A Seventy-Residue Minibinder Against a GNAT-Family Acetyltransferase from Catonella

The target is an acetyltransferase of the GNAT family from Catonella, possibly one domain of the full protein. GNAT enzymes transfer an acetyl group from acetyl-coenzyme A to their substrates.

Target sequence: MDIRYITSSDDKNKISKIYEDSWRYAYSGIIPQNYLDAIQEGHWSNSLEIPGWNTMVCVQDGEYIGTSTFGKSRIEKYKDSGEVISIYFLPKYIGKGYGKKIMDTVMSELRKEGFREVFLWVLEGNRRARHFYENYGFEVCEDYMEEKIGGKALMAVRYVFRFK

Starting binder sequence: MPNLDDDALDKMSNKELIEQYKKLKADPAYREEVLKNLGDSGLTGEELLEKVTKQIYKNVKANDGFFDNF

Folding the sequences together gives this model.
Amino acid sequence: MDIRYITSSDDKNKISKIYEDSWRYAYSGIIPQNYLDAIQEGHWSNSLEIPGWNTMVCVQDGEYIGTSTFGKSRIEKYKDSGEVISIYFLPKYIGKGYGKKIMDTVMSELRKEGFREVFLWVLEGNRRARHFYENYGFEVCEDYMEEKIGGKALMAVRYVFRFK
Amino acid sequence: MPNLDDDALDKMSNKELIEQYKKLKADPAYREEVLKNLGDSGLTGEELLEKVTKQIYKNVKANDGFFDNF
Repeated sequence: MDIRYITSSDDKNKISKIYEDSWRYAYSGIIPQNYLDAIQEGHWSNSLEIPGWNTMVCVQDGEYIGTSTFGKSRIEKYKDSGEVISIYFLPKYIGKGYGKKIMDTVMSELRKEGFREVFLWVLEGNRRARHFYENYGFEVCEDYMEEKIGGKALMAVRYVFRFK
Repeated sequence: MPNLDDDALDKMSNKELIEQYKKLKADPAYREEVLKNLGDSGLTGEELLEKVTKQIYKNVKANDGFFDNF
């Protein structure tokens, strides 16, 4: 298993497929089904080119099985913090310890960049992900963000990790 | 010649904004032409790239939701 930054030679559509499959699996019952069904192939391919976003992939036996994007906070209020923007695995690789491995790598990179704290947003109803972040060492903040996805208002909550 | 003022940026998709970012960064002549079209704003090329980046970030929060799954 290899965890590395993407390069120009990586297939962005295959990386987007990780997002697509993970969204349909993880957000069924949370995000409206008609929105999940309508996600087009390659939907996240261009997100990998967003300035300031750094993307890693997890590759096993020549297959892209997971991905994470991270960087400096997207939010001016938290501009001194690092942010884990996304972590996704293909459904059959979820719950097998791969999430911790990629998170350790991402958090090590953010620490090397000099951030003293790192935050992320998680949908309030995504109890599995919240449990993972809490066990990793993130602490919930009473900071909420409302996002409308597929016409449904959803609440996300902020989790913060401080390097010792 | 393109005018990338706040109204124009607000109307652009993230795909279009990323393409503009890449062109502004890679092509000094294009970047200078865009800055000229913005008038006496006092913007540097770096500040223009930052404005485009901030618009991209704004749109991502509005359009893509949150990226997490374990």

No structure or effect described here was measured: the structures are models, and each verdict on binding is a computed one, drawn from how a structure prediction model scored the interface.

In the starting model, the binder met the target through two helices and a C-terminal loop. On the second helix, Ile18 lay against target Asn46, Glu49 and Ile50, and Lys22 formed a salt bridge with target Glu49. On the fourth helix, Ile56 and Tyr57 covered target Ile50 and Pro51, and Tyr57 also hydrogen-bonded to the Pro51 backbone. In the loop, Phe66 and Phe70 sat among largely nonpolar target residues. Each design below was compared with the parent sequence, meaning the best design up to that point.

The first design carried Y57F/F66W/F67I. Tyr57 touched target Ile50, Trp53 and Arg74 besides its hydrogen bond to Pro51; Phe66 lay against Trp121, Leu123 and Met145; Phe67 met only Ser86. The design was far inferior by the score, and the parent sequence was kept. The model could not place the variant reliably, so there are no new contacts to read. Losing the tyrosine hydroxyl may have contributed, but the three replacements cannot be separated.

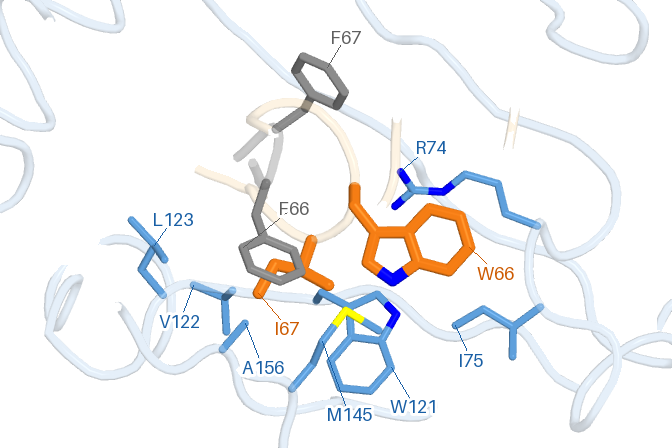
F66W and F67I in orange over the old side chains in gray, with target residues including Trp121, Leu123 and Met145 in blue; the variant is laid onto the earlier design's pose. In every panel, a dashed line is a polar contact in that particular model; the discussion ignores those that don't recur across predictions.

The next design combined D64E/F67S, both in the loop. Asp64 came only loosely near target Ser47, and Phe67 rested on Ser86. The pair was superior by the score and became the new parent sequence. Glu64 now hydrogen-bonded to Ser47. The Ser67 side chain bonded to the backbone of Val84, while its own backbone paired with Trp121 and reached Tyr133. A small polar residue can form such a side-chain bond and phenylalanine cannot, which probably helped, though the share of each replacement is unknown.

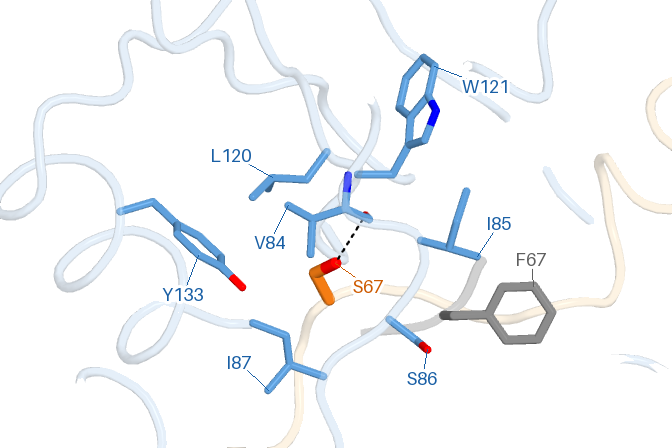
F67S near target Val84, Leu120, Trp121 and Tyr133, with the old binder laid onto the new pose.

K54L changed a single residue on the fourth helix, where Lys54 stood loosely near target Glu76. The replacement was predicted to be harmful, and Lys54 stayed. Leu54 made no lasting contact with the target, and Asn69, in the loop, lost its contacts with Ala26 and Tyr27. A likely reason is that leucine cannot offer a positive charge to an acidic neighbor.

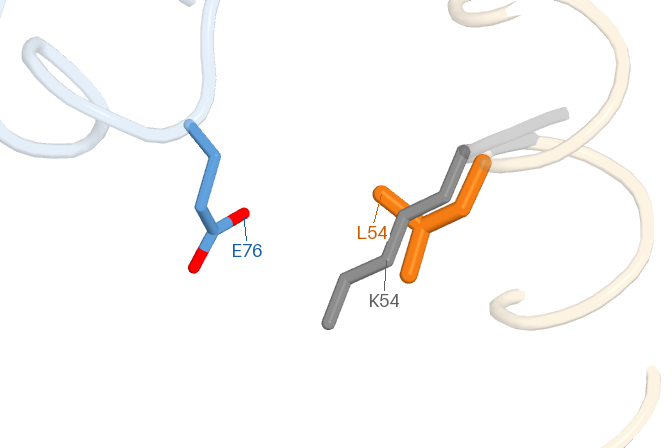
K54L beside target Glu76.

G65S/N69D came next. Gly65 made a backbone hydrogen bond to target Arg74. Asn69 hydrogen-bonded to Ser22, touched Ala26 and Tyr27, and paired through its backbone with Ile87 and Phe89. The design was a poorer predicted binder and was set aside. Asp69 gained a salt bridge with Arg128 but lost the contacts Asn69 had made, while Ser65 merely came near Tyr88. One new charge pair apparently did not repay the lost network.

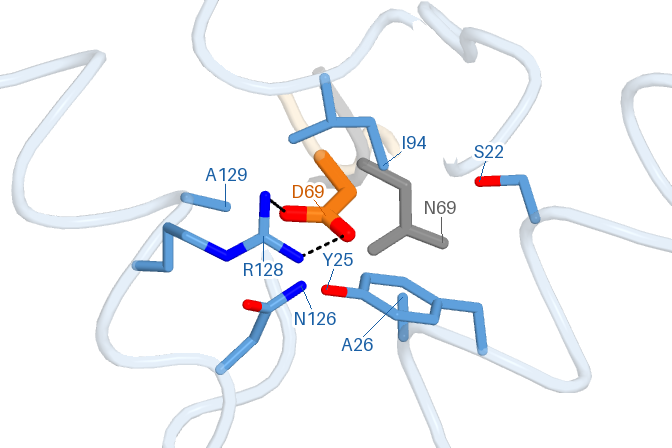
N69D near target Ser22, Ala26 and Arg128.

E50S/K54R/E64L changed two helix residues and one in the loop. Glu50 was loosely near target Lys72, Lys54 near Glu76, and Glu64 was hydrogen-bonded to Ser47. Together they were inferior by the score, and the parent sequence stood. Ser50 reached nothing, Arg54 stayed loosely near Glu76, and Leu64 moved against Glu147 and Ile149. Leucine cannot replace the hydrogen bond to Ser47, a plausible part of the cost, though the three changes remain entangled.

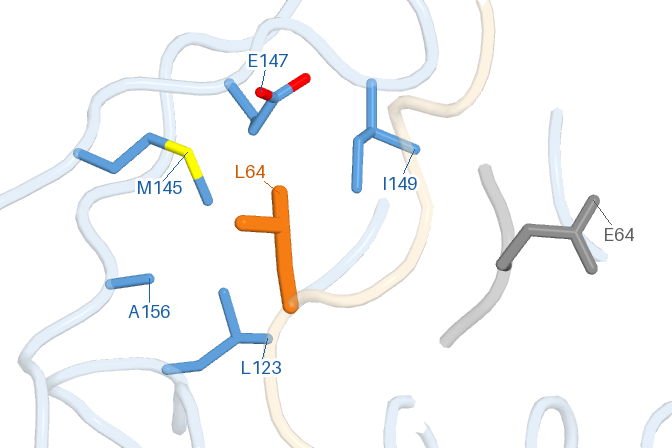
E64L near target Leu123, Glu147 and Ile149, with the old binder laid onto the new pose.

The following design held V60A/A62I/F66M. Val60 touched target Trp53, Ala62 touched Glu147, and Phe66 lay against Trp121, Leu123, Ile149 and Ala156 while its backbone bonded to Tyr88. This design was a better predicted binder, and all three replacements were carried forward. Ile62 now met Met145, Glu147, Ile149, Leu154 and Ala156. Met66 touched Tyr27 and paired through its backbone with Ile85 and Ile87. Ala60 kept Trp53 and added a backbone bond to Arg74. The larger nonpolar side chain at 62 suits its mostly nonpolar neighbors, but credit belongs to the group.

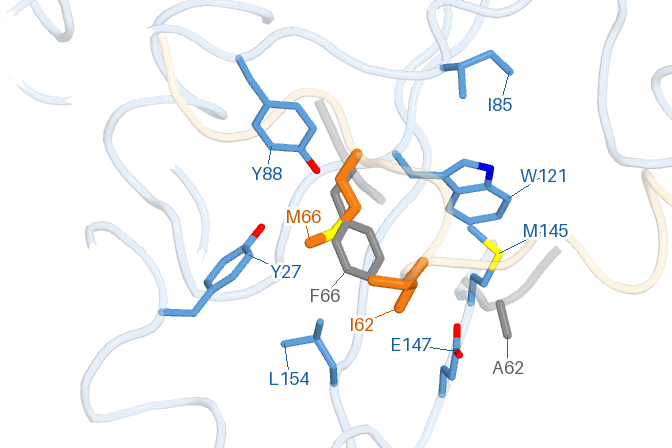
F66M and A62I near target Tyr27, Tyr88, Met145, Glu147 and Leu154.

In E64N/F70T, the old Glu64 hydrogen-bonded to target Ser47 and touched Trp53, while Phe70 lay against Ile87, Phe89, Gly99, Ala129, Phe132 and Tyr133. The pair was predicted to be harmful and was not adopted. Asn64 found new hydrogen bonds, to Tyr133 and the Val84 backbone, but Thr70 held no lasting contact and the binder shifted. Threonine is smaller and more polar than phenylalanine, so it probably suits these nonpolar, aromatic surroundings less well.

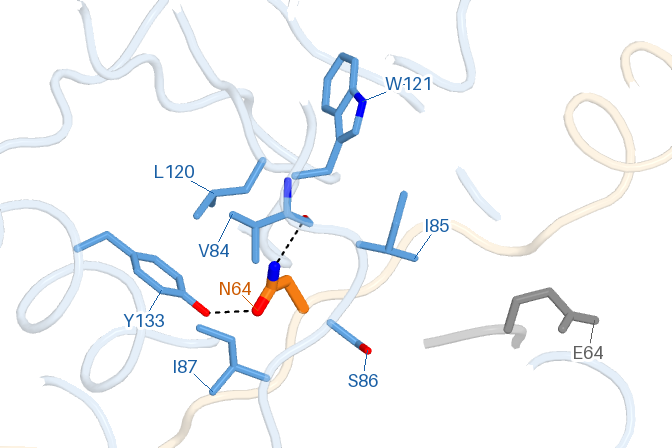
E64N near target Val84, Trp121 and Tyr133, with the old binder laid onto the new pose.

N63S stood alone. Asn63 used its backbone to hydrogen-bond to target Trp44 and Glu147, and its side chain rested against Glu147. The replacement was superior by the score and joined the parent sequence. Ser63 kept both backbone bonds and added a side-chain hydrogen bond to Glu147. A short hydroxyl beside a carboxylate is a sensible match, and likely the source of the gain.

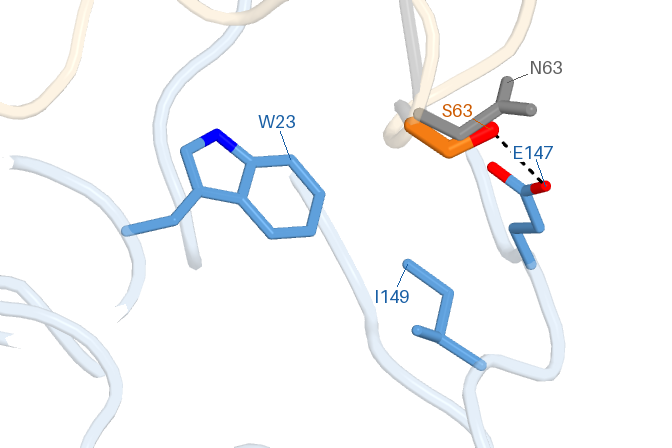
N63S near target Trp23, Glu147 and Ile149.

E64F/D68H altered two acidic loop residues. Glu64 hydrogen-bonded to target Ser47 and touched Ile50 and Trp53; Asp68 hydrogen-bonded to Tyr27, Asn126 and the Leu123 backbone. The design was a far poorer predicted binder, and both acids were retained. Phe64 still touched Ser47 and Ile50, and His68 lay against Ala26, Tyr27 and Tyr88, but the side-chain hydrogen bonds of both acids were gone. That shared loss may explain the drop.

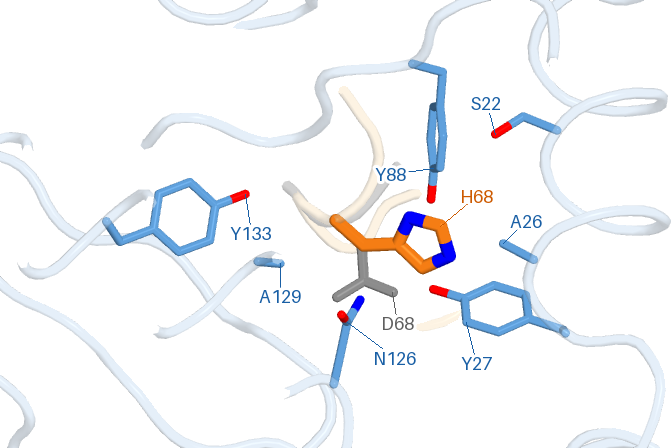
D68H near target Ala26, Tyr27, Tyr88 and Asn126.

M66V tested one nonpolar residue for another. Met66 touched target Tyr27 and Leu123, with backbone bonds to Ile85, Ile87 and Tyr88. The replacement was predicted to be harmless, about level with the parent sequence, which was left unchanged. Val66 kept every backbone bond and touched Trp121 instead. Both side chains are nonpolar, which fits the even result.

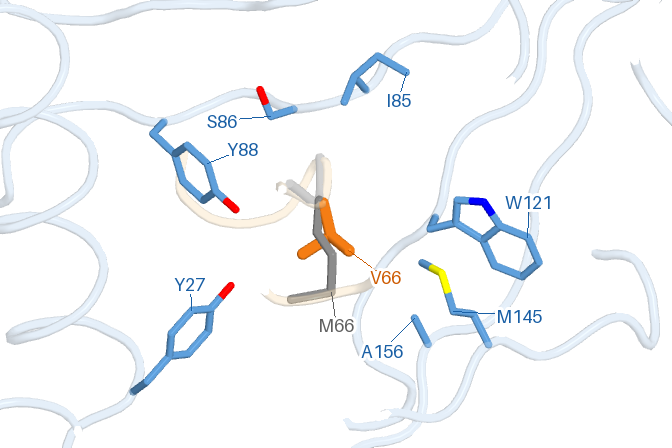
M66V near target Tyr27, Ile85, Tyr88 and Trp121.

K22L/E64D/N69E spanned helix and loop. Lys22 held its salt bridge with target Glu49, Glu64 its hydrogen bond to Ser47, and Asn69 its bonds to Ser22 and Tyr27 plus backbone pairing with Ile87 and Phe89. The design was far inferior by the score, and none of it was kept. Leu22 was only loosely near Glu49, Asp64 kept Trp53 alone, and Glu69 gained a salt bridge with Arg128 while losing Asn69's bonds. The lost polar contacts probably outweighed the new one, with no way to apportion the damage.

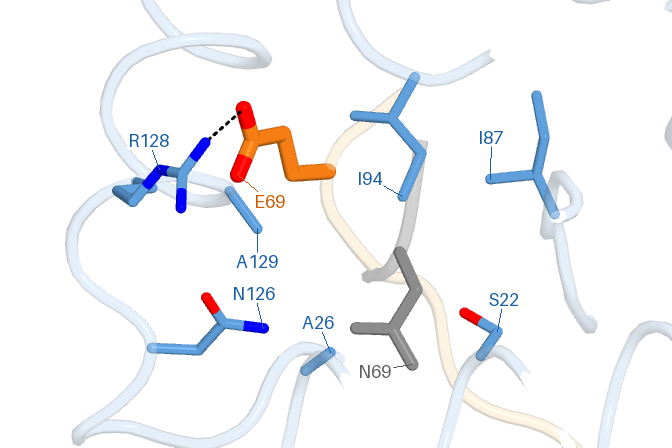
N69E near target Ser22, Ile87, Arg128 and Ala129.

In I18Y/I62N, Ile18 touched target Asn46 and Ile50, and Ile62 sat among Met145, Glu146, Glu147, Ile149, Leu154, Met155 and Ala156. The pair was predicted to be very harmful, so both isoleucines stayed. The model gave no dependable placement. Polar asparagine is a poor match for the mostly nonpolar neighbors of position 62, a possible reason, but I18Y may also have contributed.

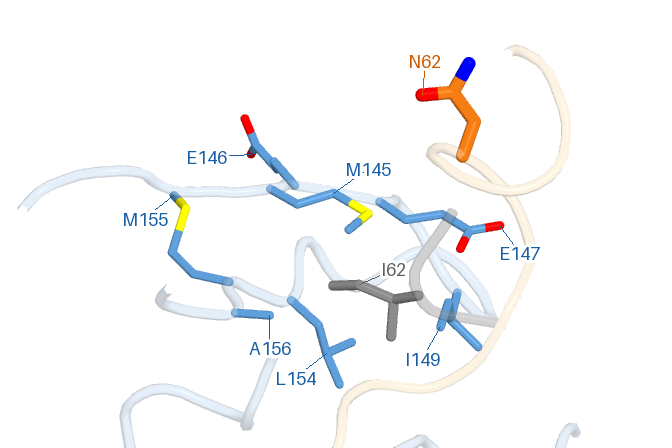
I62N near target Met145, Ile149, Leu154 and Ala156, with the variant laid onto the earlier design's pose.

K15E/Y57F/I62R followed. Lys15 was loosely near target Asn46; Tyr57 touched Ile50, Trp53, Lys72, Ser73 and Arg74 and hydrogen-bonded to the Pro51 backbone; Ile62 had the neighbors just described. This too was a far poorer predicted binder, and the parent sequence held. Again no trustworthy placement emerged. A charged arginine among nonpolar residues is a likely burden, though the other two changes could share the blame.

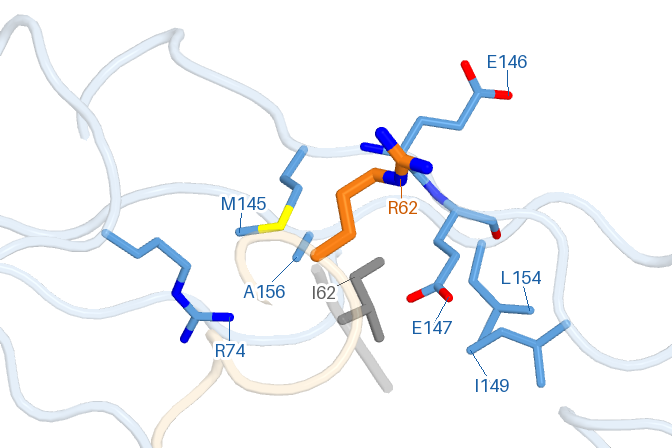
I62R near target Met145, Glu147, Ile149 and Leu154, with the variant laid onto the earlier design's pose.

E64K isolated position 64, where Glu64 hydrogen-bonded to target Ser47 and touched Ile50 and Trp53. It was far inferior by the score, and Glu64 remained. Lys64 hovered near Tyr19, His43, Trp44 and Ser47 without firm contact, and Tyr57 lost Lys72 and Ser73. Reversing the charge and losing the Ser47 bond probably both mattered.

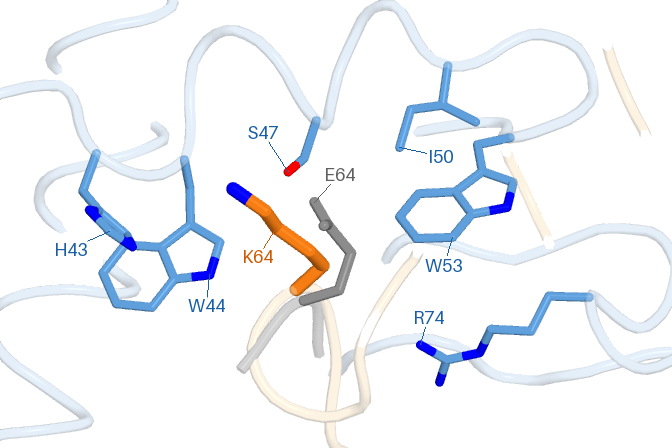
E64K near target His43, Trp44, Ser47 and Trp53.

E64F/M66S paired that position with Met66, which touched target Tyr27 and Leu123 and bonded through its backbone to Ile85, Ile87 and Tyr88. The design was predicted to be very harmful and was dropped. The binder shifted: Phe64 moved among Val122, Leu123, Glu147, Ile149 and Ala156, while Ser66 kept only the Ile87 backbone pairing and touched Tyr88. Phenylalanine cannot make the side-chain bond to Ser47, and serine offers little nonpolar surface; either could have hurt.

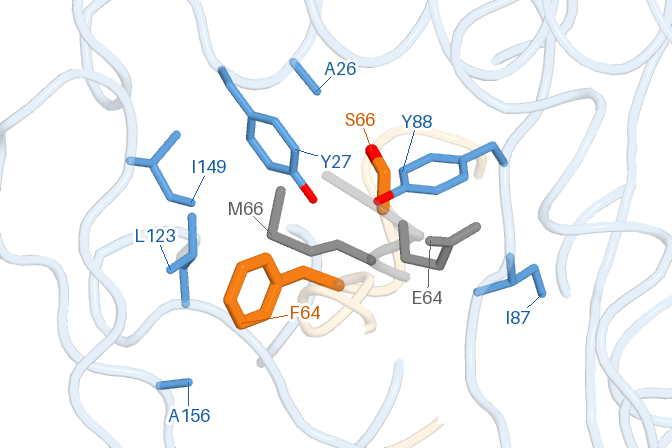
E64F and M66S near target Tyr27, Tyr88, Leu123 and Ile149, with the old binder laid onto the new pose.

M66F/S67F placed two aromatics side by side. Met66 had the contacts just given, and Ser67 hydrogen-bonded to the target's Val84 backbone, with backbone bonds to Trp121 and Tyr133. The design was a far poorer predicted binder, and the parent sequence stood. Phe66 only came near Ile85, Ser86, Ile87 and Tyr88, and Phe67 lay against Ile87 and Phe132 as the binder shifted. Phenylalanine at 67 cannot make serine's side-chain bond, a probable part of the loss.

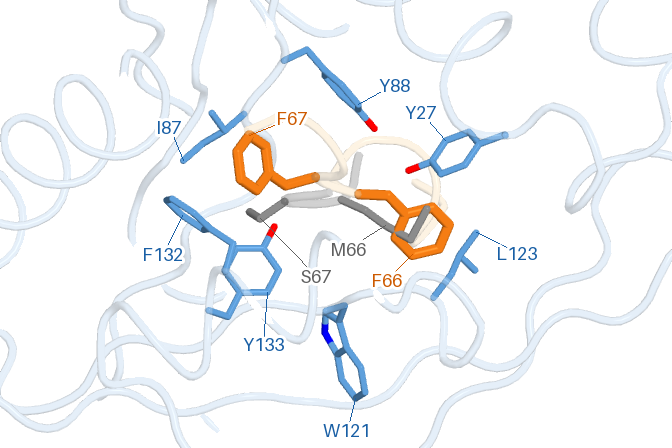
M66F and S67F near target Ile87, Tyr88, Trp121 and Phe132.

The best design overall was therefore the parent sequence that N63S completed, with V60A, A62I, D64E, F66M and F67S also in place. It was far superior to the starting design by the score.

Best binder sequence: MPNLDDDALDKMSNKELIEQYKKLKADPAYREEVLKNLGDSGLTGEELLEKVTKQIYKNAKISEGMSDNF

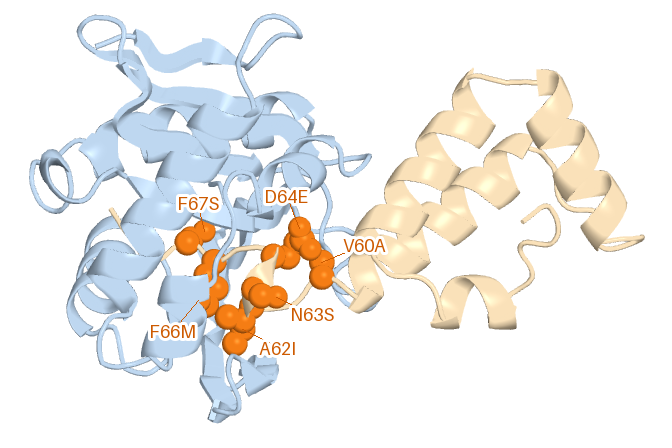
The whole complex, with the target in pale blue, the binder in pale orange, and the side chains that differ from the starting design as orange spheres.

For this target, the predictions favor a binder whose loop from 60 to 70 carries most of the interface, supported by two helices. Position 62 appears to want a sizeable nonpolar side chain; both designs with a polar or charged one there fared far worse, though always in company. Position 63 favors serine beside target Glu147, and this was shown alone. Position 64 favors glutamate near Ser47: lysine alone was very harmful, and designs with leucine, asparagine, phenylalanine or aspartate there also lost ground, alongside other changes. Position 66 accepts methionine or valine equally. Position 67 seems to suit serine better than phenylalanine, and positions 68, 69 and 70 seem to suit aspartate, asparagine and phenylalanine, all with the doubt that comes from combined edits. On the helices, Lys54 is worth keeping over leucine, and Tyr57 and Lys22 are sensible to keep, although their replacements were never tested alone. What to avoid is trading an established hydrogen bond for bulk or a new charge, or placing polar groups among the target's nonpolar residues.